Target, a cupin domain protein from Streptomyces: MRAVTRTDVPVEIEGDGVELRMQDIGGDTDVAFVRLPKGANMGPVLKAEPDGLCQVPHWGYMFKGRLLMHTREGDTTYEAGEAFYWAPGHVPEALEDCEYVDFSPRKEFEEVIGHIKANLG

Starting design, an 86-residue minibinder: SDRDDLRANARNLLFLVSLAAKTPEGRRVYRRLKAAARRVLAGNDDAVDELEDLMDRARDLARKSVVGDDIAELVEKIKEILRANQ

In silico complex, binder last:
């Protein structure tokens, strides 16, 4: 059984106010703490993924802001105070400064993060 | 609005440049680009030429990056917004 705070979790991706912190939380699950400043769009860093979309399911909670989620089926917004499920096939874009936490299958999420880092590298 | 569009596109440009700019030269370009963008967004029109020069440098430095085409597209979009507001 584990509990972590955002600052306990190492940064995996960062740039110009975008920050993704991720680590194993147990149960074959990674926790990620994400900050996306207004206007940040993750599409370009995910373009090598199938359909140009993140295929890892996320379960989480929005602490702050308004987020536009792009999917094959269309766009949906998520706001502060909402718990969410993001099915495979999504790309976030921050309409306001956003902060959220999500939980995802560990191996799959680490693979996507690894792809993002390799594509930037 | 055009100001909101400029802010969003500049944010995305700065994000991608910050990720692609792994060399000391790239990091210097990123810092200067961020400063110039902030001045332009604050209404300082005399920073527009510097912003455009720095965007061209960032595009050239990132040309071989996998996000290089995305950077180039953002540079052109920002230039279009800047022209429309002159």
């Amino acid at each position: 059984m584990r509990a972590v705070t955002r600052t306990d979790v190492p940064v995996e991706i960062e740039g110009d106010g975008v920050e993704l912190r991720m680590q194993d939380i147990g149960g074959d699950t990674d926790v990620a703490f994400v900050r996306l400043p207004k206007g940040a769009n993750m599409g370009p860093v995910l373009k090598a993924e199938p359909d140009g979309l993140c295929q890892v399911p996320h379960w989480g909670y929005m602490f702050k802001g308004r987020l536009l989620m792009h999917t094959r089926e269309g766009d949906t917004t998520y706001e502060a105070g909402e718990a969410f499920y993001w099915a495979p096939g999504h790309v976030p874009e921050a309409l306001e400064d956003c902060e959220y936490v999500d939980f995802s299958p560990r191996k799959e999420f680490e693979e996507v993060i690894g792809h993002i880092k390799a594509n930037l590298g | 609005s055009d100001r909101d569009d400029l802010r969003a596109n500049a944010r995305n440009l700065l994000f991608l440049v910050s990720l692609a700019a792994k060399t000391p030269e790239g990091r210097r370009v990123y810092r200067r680009l961020k400063a110039a963008a902030r001045r332009v967004l604050a209404g300082n029109d005399d920073a527009v030429d510097e912003l455009e020069d720095l965007m061209d440098r960032a595009r050239d430095l990132a040309r071989k990056s996998v996000v290089g085409d995305d950077i180039a597209e953002l540079v052109e979009k920002i230039k279009e917004i800047l022209r429309a507001n002159q």

The site combines the target's loop around Asp16, a stretch running from Pro37 through a short helix to Lys47, and a helical patch at Asn119 and Leu120. The binder lays helix 1 across it, setting its Phe15 against target Gly15, Val18, Met42 and Val45. Helix 2, helix 4 and the loop before helix 4 add further contacts.

All structures and binding effects here are computed, not measured. Each step modifies the reference, the best design so far, which is initially the starting design.

## Step 1: Ser18Arg and Tyr30Phe

Binder Ser18, in helix 1, rests on target Gly15, while Tyr30, in helix 2, lies against target Asp16 and hydrogen-bonds to it. Predicted verdict on this variant: strongly destabilizing for binding.

The complex cannot be modelled reliably. Phenylalanine lacks the hydroxyl that bonds to Asp16, and arginine may crowd the target loop, so either could be responsible. The reference stays.

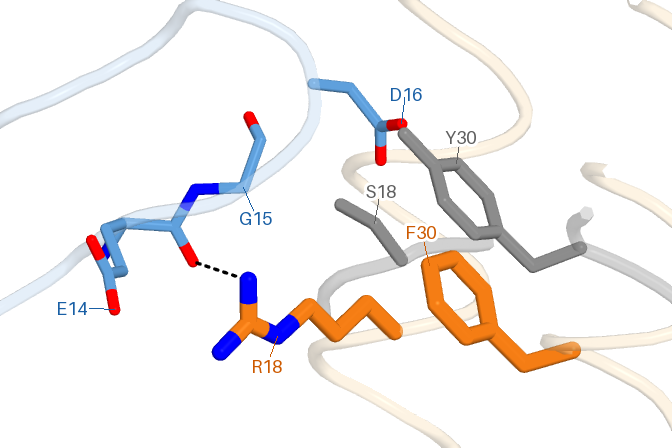
Ser18Arg and Tyr30Phe near target Glu14, Gly15 and Asp16, with old side chains gray, new ones orange and target residues blue. Throughout, dashed lines are the polar contacts of just the one model drawn; the text counts only contacts that most of the models share.

## Step 2: Lys34His and Val66Gln

Binder Lys34, in helix 2, forms a salt bridge with target Asp16. The binder's loop residue Val66 touches target Asn119 and hydrogen-bonds through its backbone to target Lys47. Should the binder carry both changes, its affinity is predicted to fall.

No dependable binding geometry emerges. Histidine, shorter and mostly uncharged, probably replaces the salt bridge poorly, though glutamine may contribute too. Neither is kept.

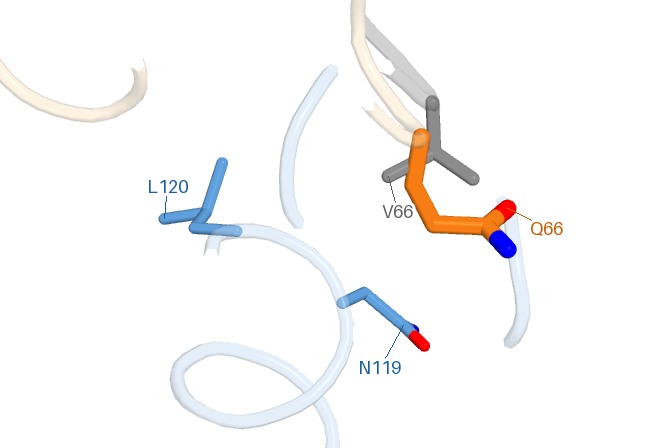
Val66Gln beside target Asn119 and Leu120.

## Step 3: Tyr30Asn and Val66Asn

Asparagine replaces both the binder tyrosine bonded to target Asp16 and the valine next to target Lys47 and Asn119. Predicted affinity after these changes: reduced.

The binder's placement is uncertain. Asn30 may be too short to reach Asp16, and position 66 may prefer a nonpolar side chain, but the effects cannot be separated. The reference stands.

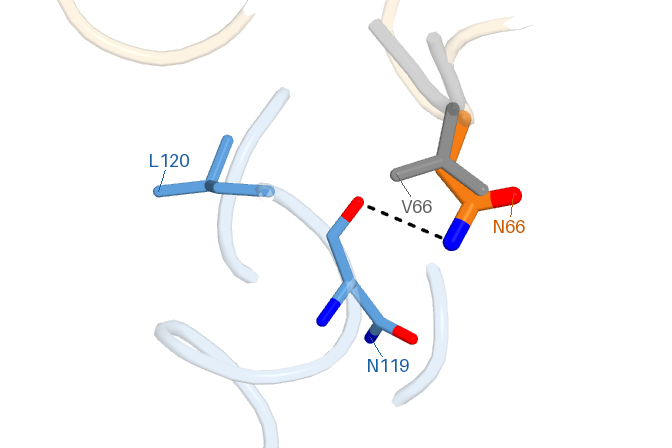
Val66Asn beside target Asn119 and Leu120.

## Step 4: Ala20Thr

Binder Ala20, in helix 1, has no consistent contact with the target. Predicted verdict on Ala20Thr: stabilizing for binding.

Threonine makes no lasting contact here either, so the contacts do not explain the gain. Thr20 enters the reference.

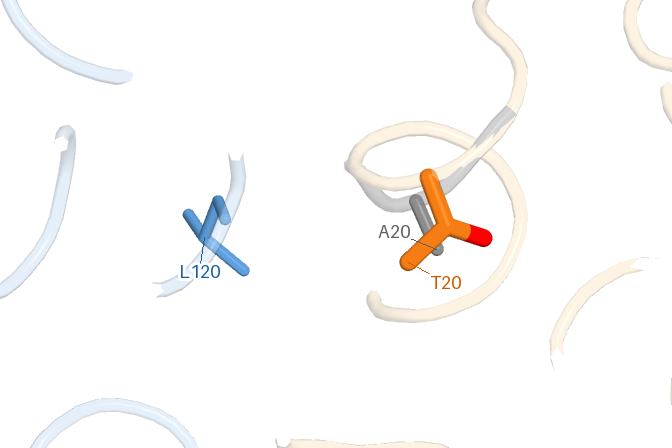
Ala20Thr with target Leu120.

## Step 5: Arg11Ala

Binder Arg11, in helix 1, forms a salt bridge with target Asp16, hydrogen-bonds to its backbone and leans on target Pro37 and Gly39. Should the binder carry Arg11Ala, its affinity is expected to hold roughly steady.

Alanine only grazes target Asp16 and Lys38. The arginine's polar bonds may barely repay the cost of ordering a flexible side chain and stripping away its water. The reference keeps Arg11.

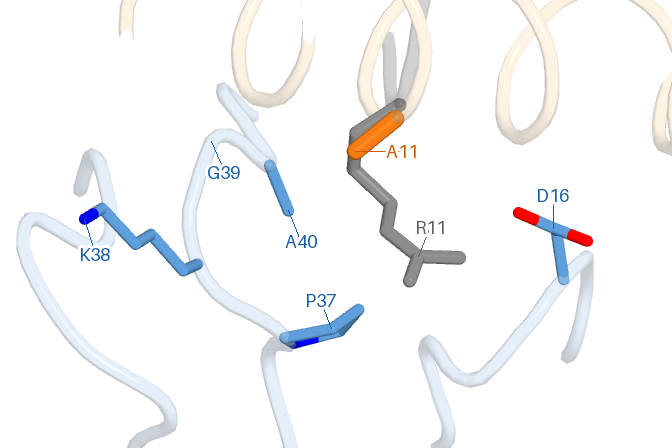
Arg11Ala among target Asp16, Pro37, Lys38, Gly39 and Ala40.

## Step 6: Ser18Lys and Val66Ile

Binder Ser18 contacts target Gly15, and Val66 contacts target Lys47 and Asn119. Computed affinity after both changes: improved.

Ile66 keeps the backbone bond to Lys47 and fits against target Lys47, Ala48 and Asn119, while Lys18 only brushes target residues 14 to 16. Binder Phe15 now reaches target Ile13, and binder Lys22 reaches target Gly121. Binder Arg11 loses its bonds to target Asp16, and binder Asn12 its bond to target Asn41. Broader packing plausibly outweighs these losses, though neither change can be credited alone. Both carry forward.

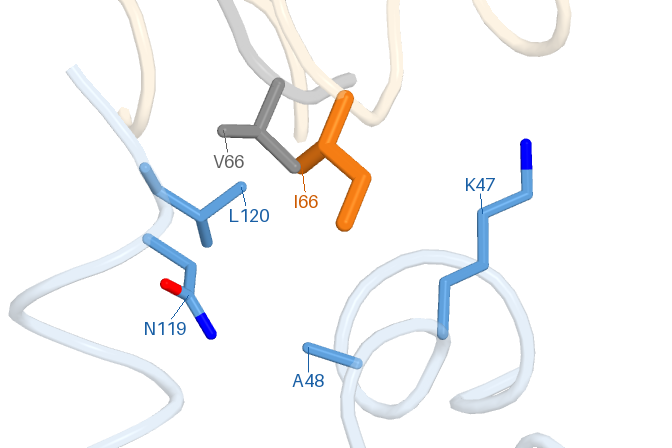
Val66Ile with target Lys47, Ala48, Asn119 and Leu120.

## Step 7: Asp70Gly

Binder Asp70, in helix 4, sits against target Pro44 and forms a salt bridge with target Lys47. Modelled verdict on Asp70Gly: strongly destabilizing for binding.

No trustworthy model of the complex results. Glycine removes the charge pair and side-chain packing and may loosen the helix, any of which could account for the loss. Asp70 stays.

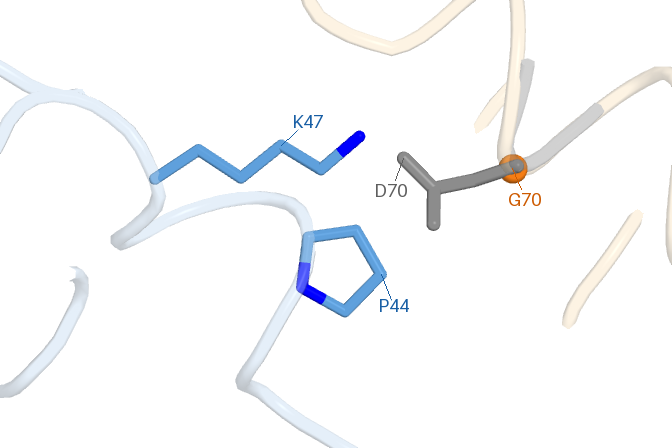
Asp70Gly laid onto the earlier design's pose, with target Pro44 and Lys47.

## Step 8: Ala8Gly

Binder Ala8, in helix 1, makes only glancing contact with target Lys38 and Gly39. Should the binder carry Ala8Gly, its affinity is predicted to fall.

Glycine still skims Lys38. With so little contact at stake, the likelier cause is glycine's flexibility weakening the main binding helix. The change is dropped.

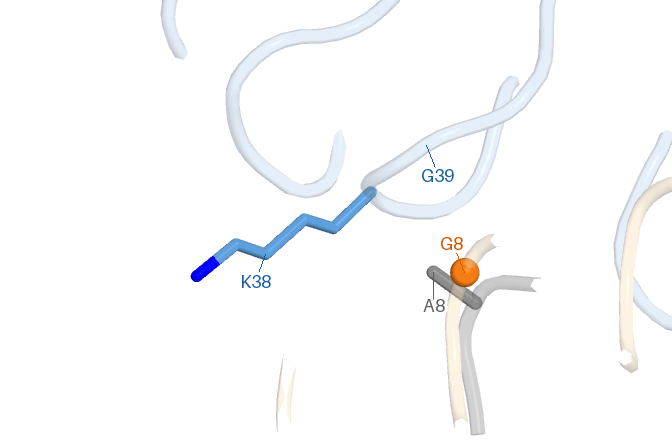
Ala8Gly near target Lys38 and Gly39.

## Step 9: Glu80Ala

Binder Glu80, in helix 4, has no persistent partner on the target. Predicted affinity after Glu80Ala: essentially unchanged.

Alanine has none either, as fits a position away from the interface. The reference keeps Glu80.

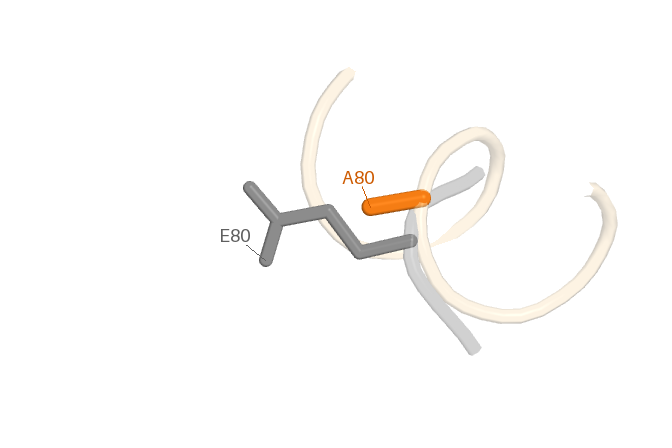
Glu80Ala, with no target residue close enough to be drawn.

## Step 10: Lys18Arg and Leu19Phe

In binder helix 1, Lys18 lightly touches target residues 14 to 16, and Leu19 rests against target Leu120. Predicted verdict on the pair: strongly destabilizing for binding.

Yet contacts are added. Arg18 bonds to the backbone of target Glu14 and lies on Gly15. Phe19 meets target Ile13 and Leu120 and shares a backbone hydrogen bond with target Gly121. The backbone of binder Phe15 gains a bond to target Asp16, while that of Ile66 loses its bond to target Lys47. The bulkier pair may shift the binder out of its seat, but the contacts do not clearly explain so large a drop. Neither is kept.

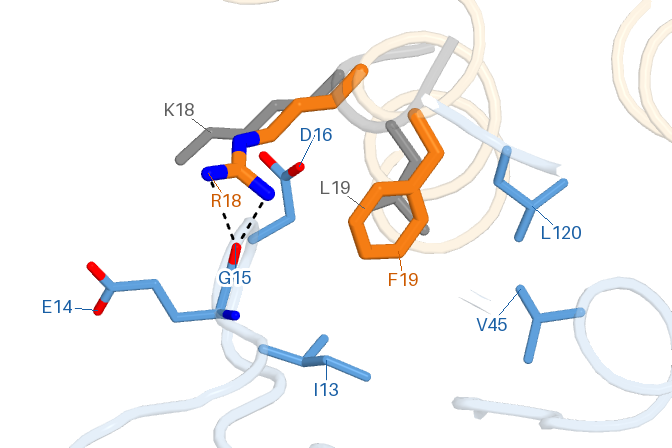
Leu19Phe and Lys18Arg with target Ile13 to Asp16, Val45 and Leu120.

## Step 11: Arg11Ile

In the current reference, binder Arg11 simply leans on target Pro37. Should the binder carry Arg11Ile, its affinity is expected to rise.

Isoleucine holds the same contact, while binder Asn12 regains its bond to the backbone of target Asn41 and binder Lys18 gains one to that of target Glu14. A compact hydrophobic group probably suits the proline ring, whereas alanine, tried in an earlier reference, may be too small to help. Ile11 joins the reference.

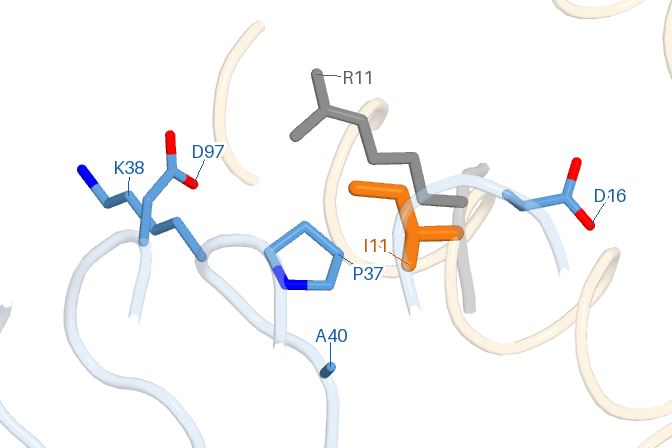
Arg11Ile with target Asp16, Pro37, Lys38, Ala40 and Asp97.

## Step 12: Asp4Glu

Binder Asp4, early in helix 1, forms a salt bridge with target Lys38. Computed affinity after Asp4Glu: about the same.

Glutamate preserves the bridge, although binder Lys18 loses its bond to target Glu14. The target's flexible lysine can presumably reach either acid. The reference stands.

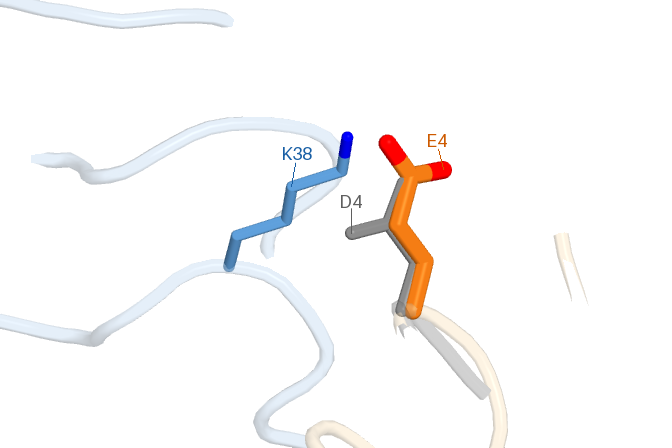
Asp4Glu beside target Lys38.

## Step 13: Asp4Glu and Ala10Leu

Binder Asp4 pairs with target Lys38, while Ala10, also in helix 1, makes no regular target contact. Predicted verdict on this variant: roughly neutral for binding.

The salt bridge persists and Leu10 finds no stable partner, so the extra bulk probably adds nothing to the interface. Neither change is adopted.

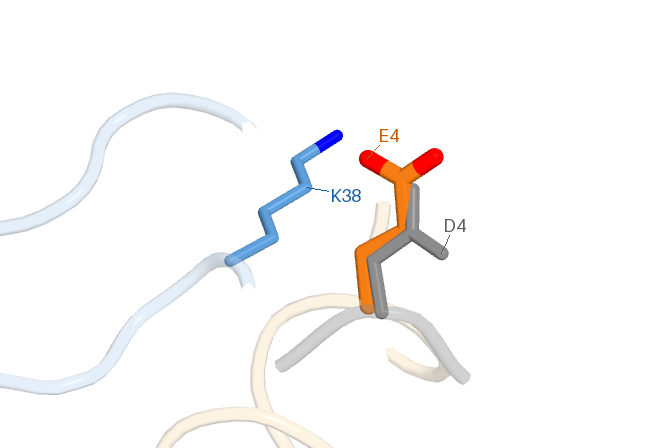
Asp4Glu with target Lys38.

## Step 14: Leu19Phe and Tyr30Lys

Binder Leu19 touches target Leu120, and Tyr30 both contacts and hydrogen-bonds to target Asp16. Should the binder carry both changes, its affinity is predicted to fall sharply.

Phe19 meets target Ile13 and Leu120, and Lys30 forms a salt bridge with Asp16. Binder Thr20 loses a contact with Leu120 that it makes in the current reference. The larger ring at 19 may displace its neighbor, or a charge pair may substitute poorly for tyrosine. Neither effect is isolated, and both changes are dropped.

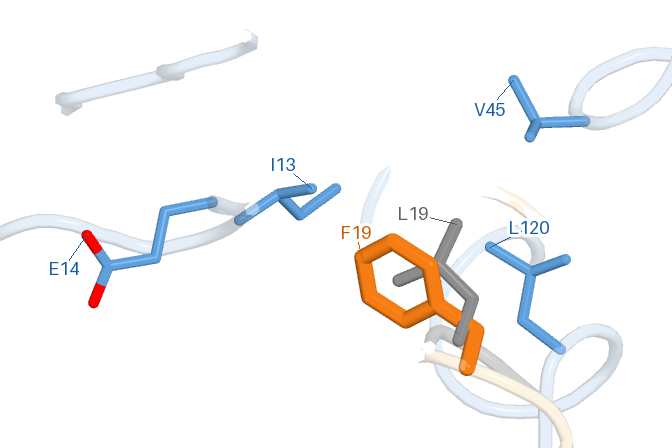
Leu19Phe among target Ile13, Glu14, Val45 and Leu120.

## Step 15: Asp4Glu and Asn9Asp

Binder Asp4 bridges to target Lys38, and Asn9, in helix 1, has no sustained target contact. Predicted affinity after both changes: about unchanged.

Glu4 now only grazes Lys38, Asp9 remains unengaged, and binder Lys18 loses its bond to target Glu14. This suggests that neither the bridge nor that bond contributes much. The reference stays.

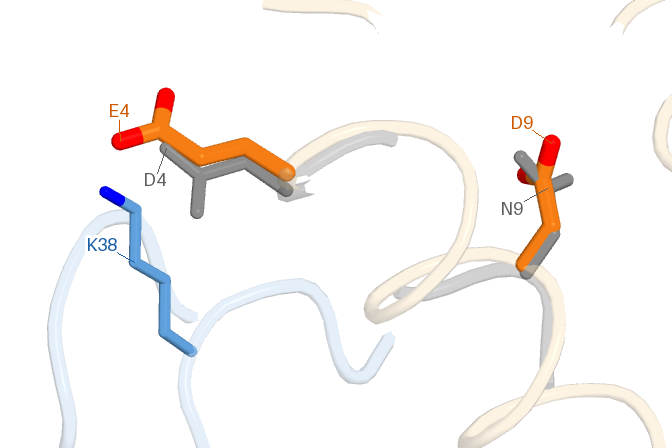
Asp4Glu and Asn9Asp with target Lys38.

## Step 16: Ser65Glu and Asp70Arg

The binder's loop residue Ser65 just reaches target Leu120. Binder Asp70 lies against target Pro44 and Lys47, pairing with the lysine's charge. Modelled verdict on the pair: strongly destabilizing for binding.

The binder finds no convincing placement. Arg70 probably repels Lys47, in keeping with the loss when glycine replaces this acid, though Glu65 may share the blame. Neither is kept.

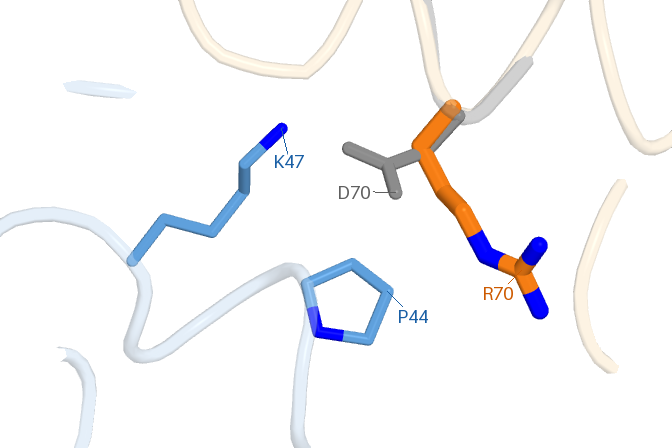
Asp70Arg laid onto the earlier design's pose, with target Pro44 and Lys47.

## The resulting design

The best design is the reference from step 11, carrying Arg11Ile, Ser18Lys, Ala20Thr and Val66Ile. It is predicted to bind far better than the start, and its interface is modelled with confidence.

Final sequence: SDRDDLRANAINLLFLVKLTAKTPEGRRVYRRLKAAARRVLAGNDDAVDELEDLMDRARDLARKSIVGDDIAELVEKIKEILRANQ

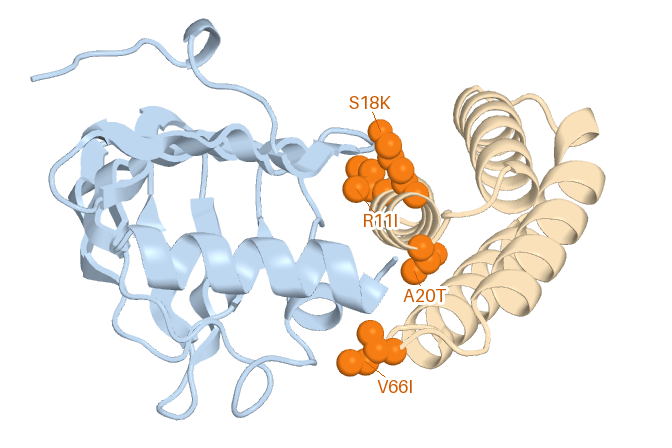
The whole final complex, target pale blue and binder pale orange, with side chains that differ from the start as orange spheres.

## What this target wants

The predictions favor a largely hydrophobic face on binder helix 1: Ile11 on target Pro37, Phe15 among target Ile13, Val18, Met42 and Val45, Leu16 on target Pro44, and Leu19 and Thr20 on target Leu120. Binder Asn12 adds hydrogen bonds to the target backbone. Positions 12, 15 and 16 are never varied, so their roles rest on modelled contacts alone.

Around this face, the predictions favor an acid at binder position 70, opposite target Lys47. With less certainty, because the evidence comes from paired changes, they favor Tyr30 and Lys34 at target Asp16, lysine at 18 by target Glu14, and a branched hydrophobic residue at 66 by target Lys47 and Ala48. Binder positions 4, 9, 10 and 80 tolerate the changes tried.

They disfavor glycine at helical positions 8 and 70, and the combinations that bring in Arg18, Phe19, Arg70 or an amide at 66, or that remove Tyr30 or Lys34. Extra contacts alone do not ensure better predicted binding.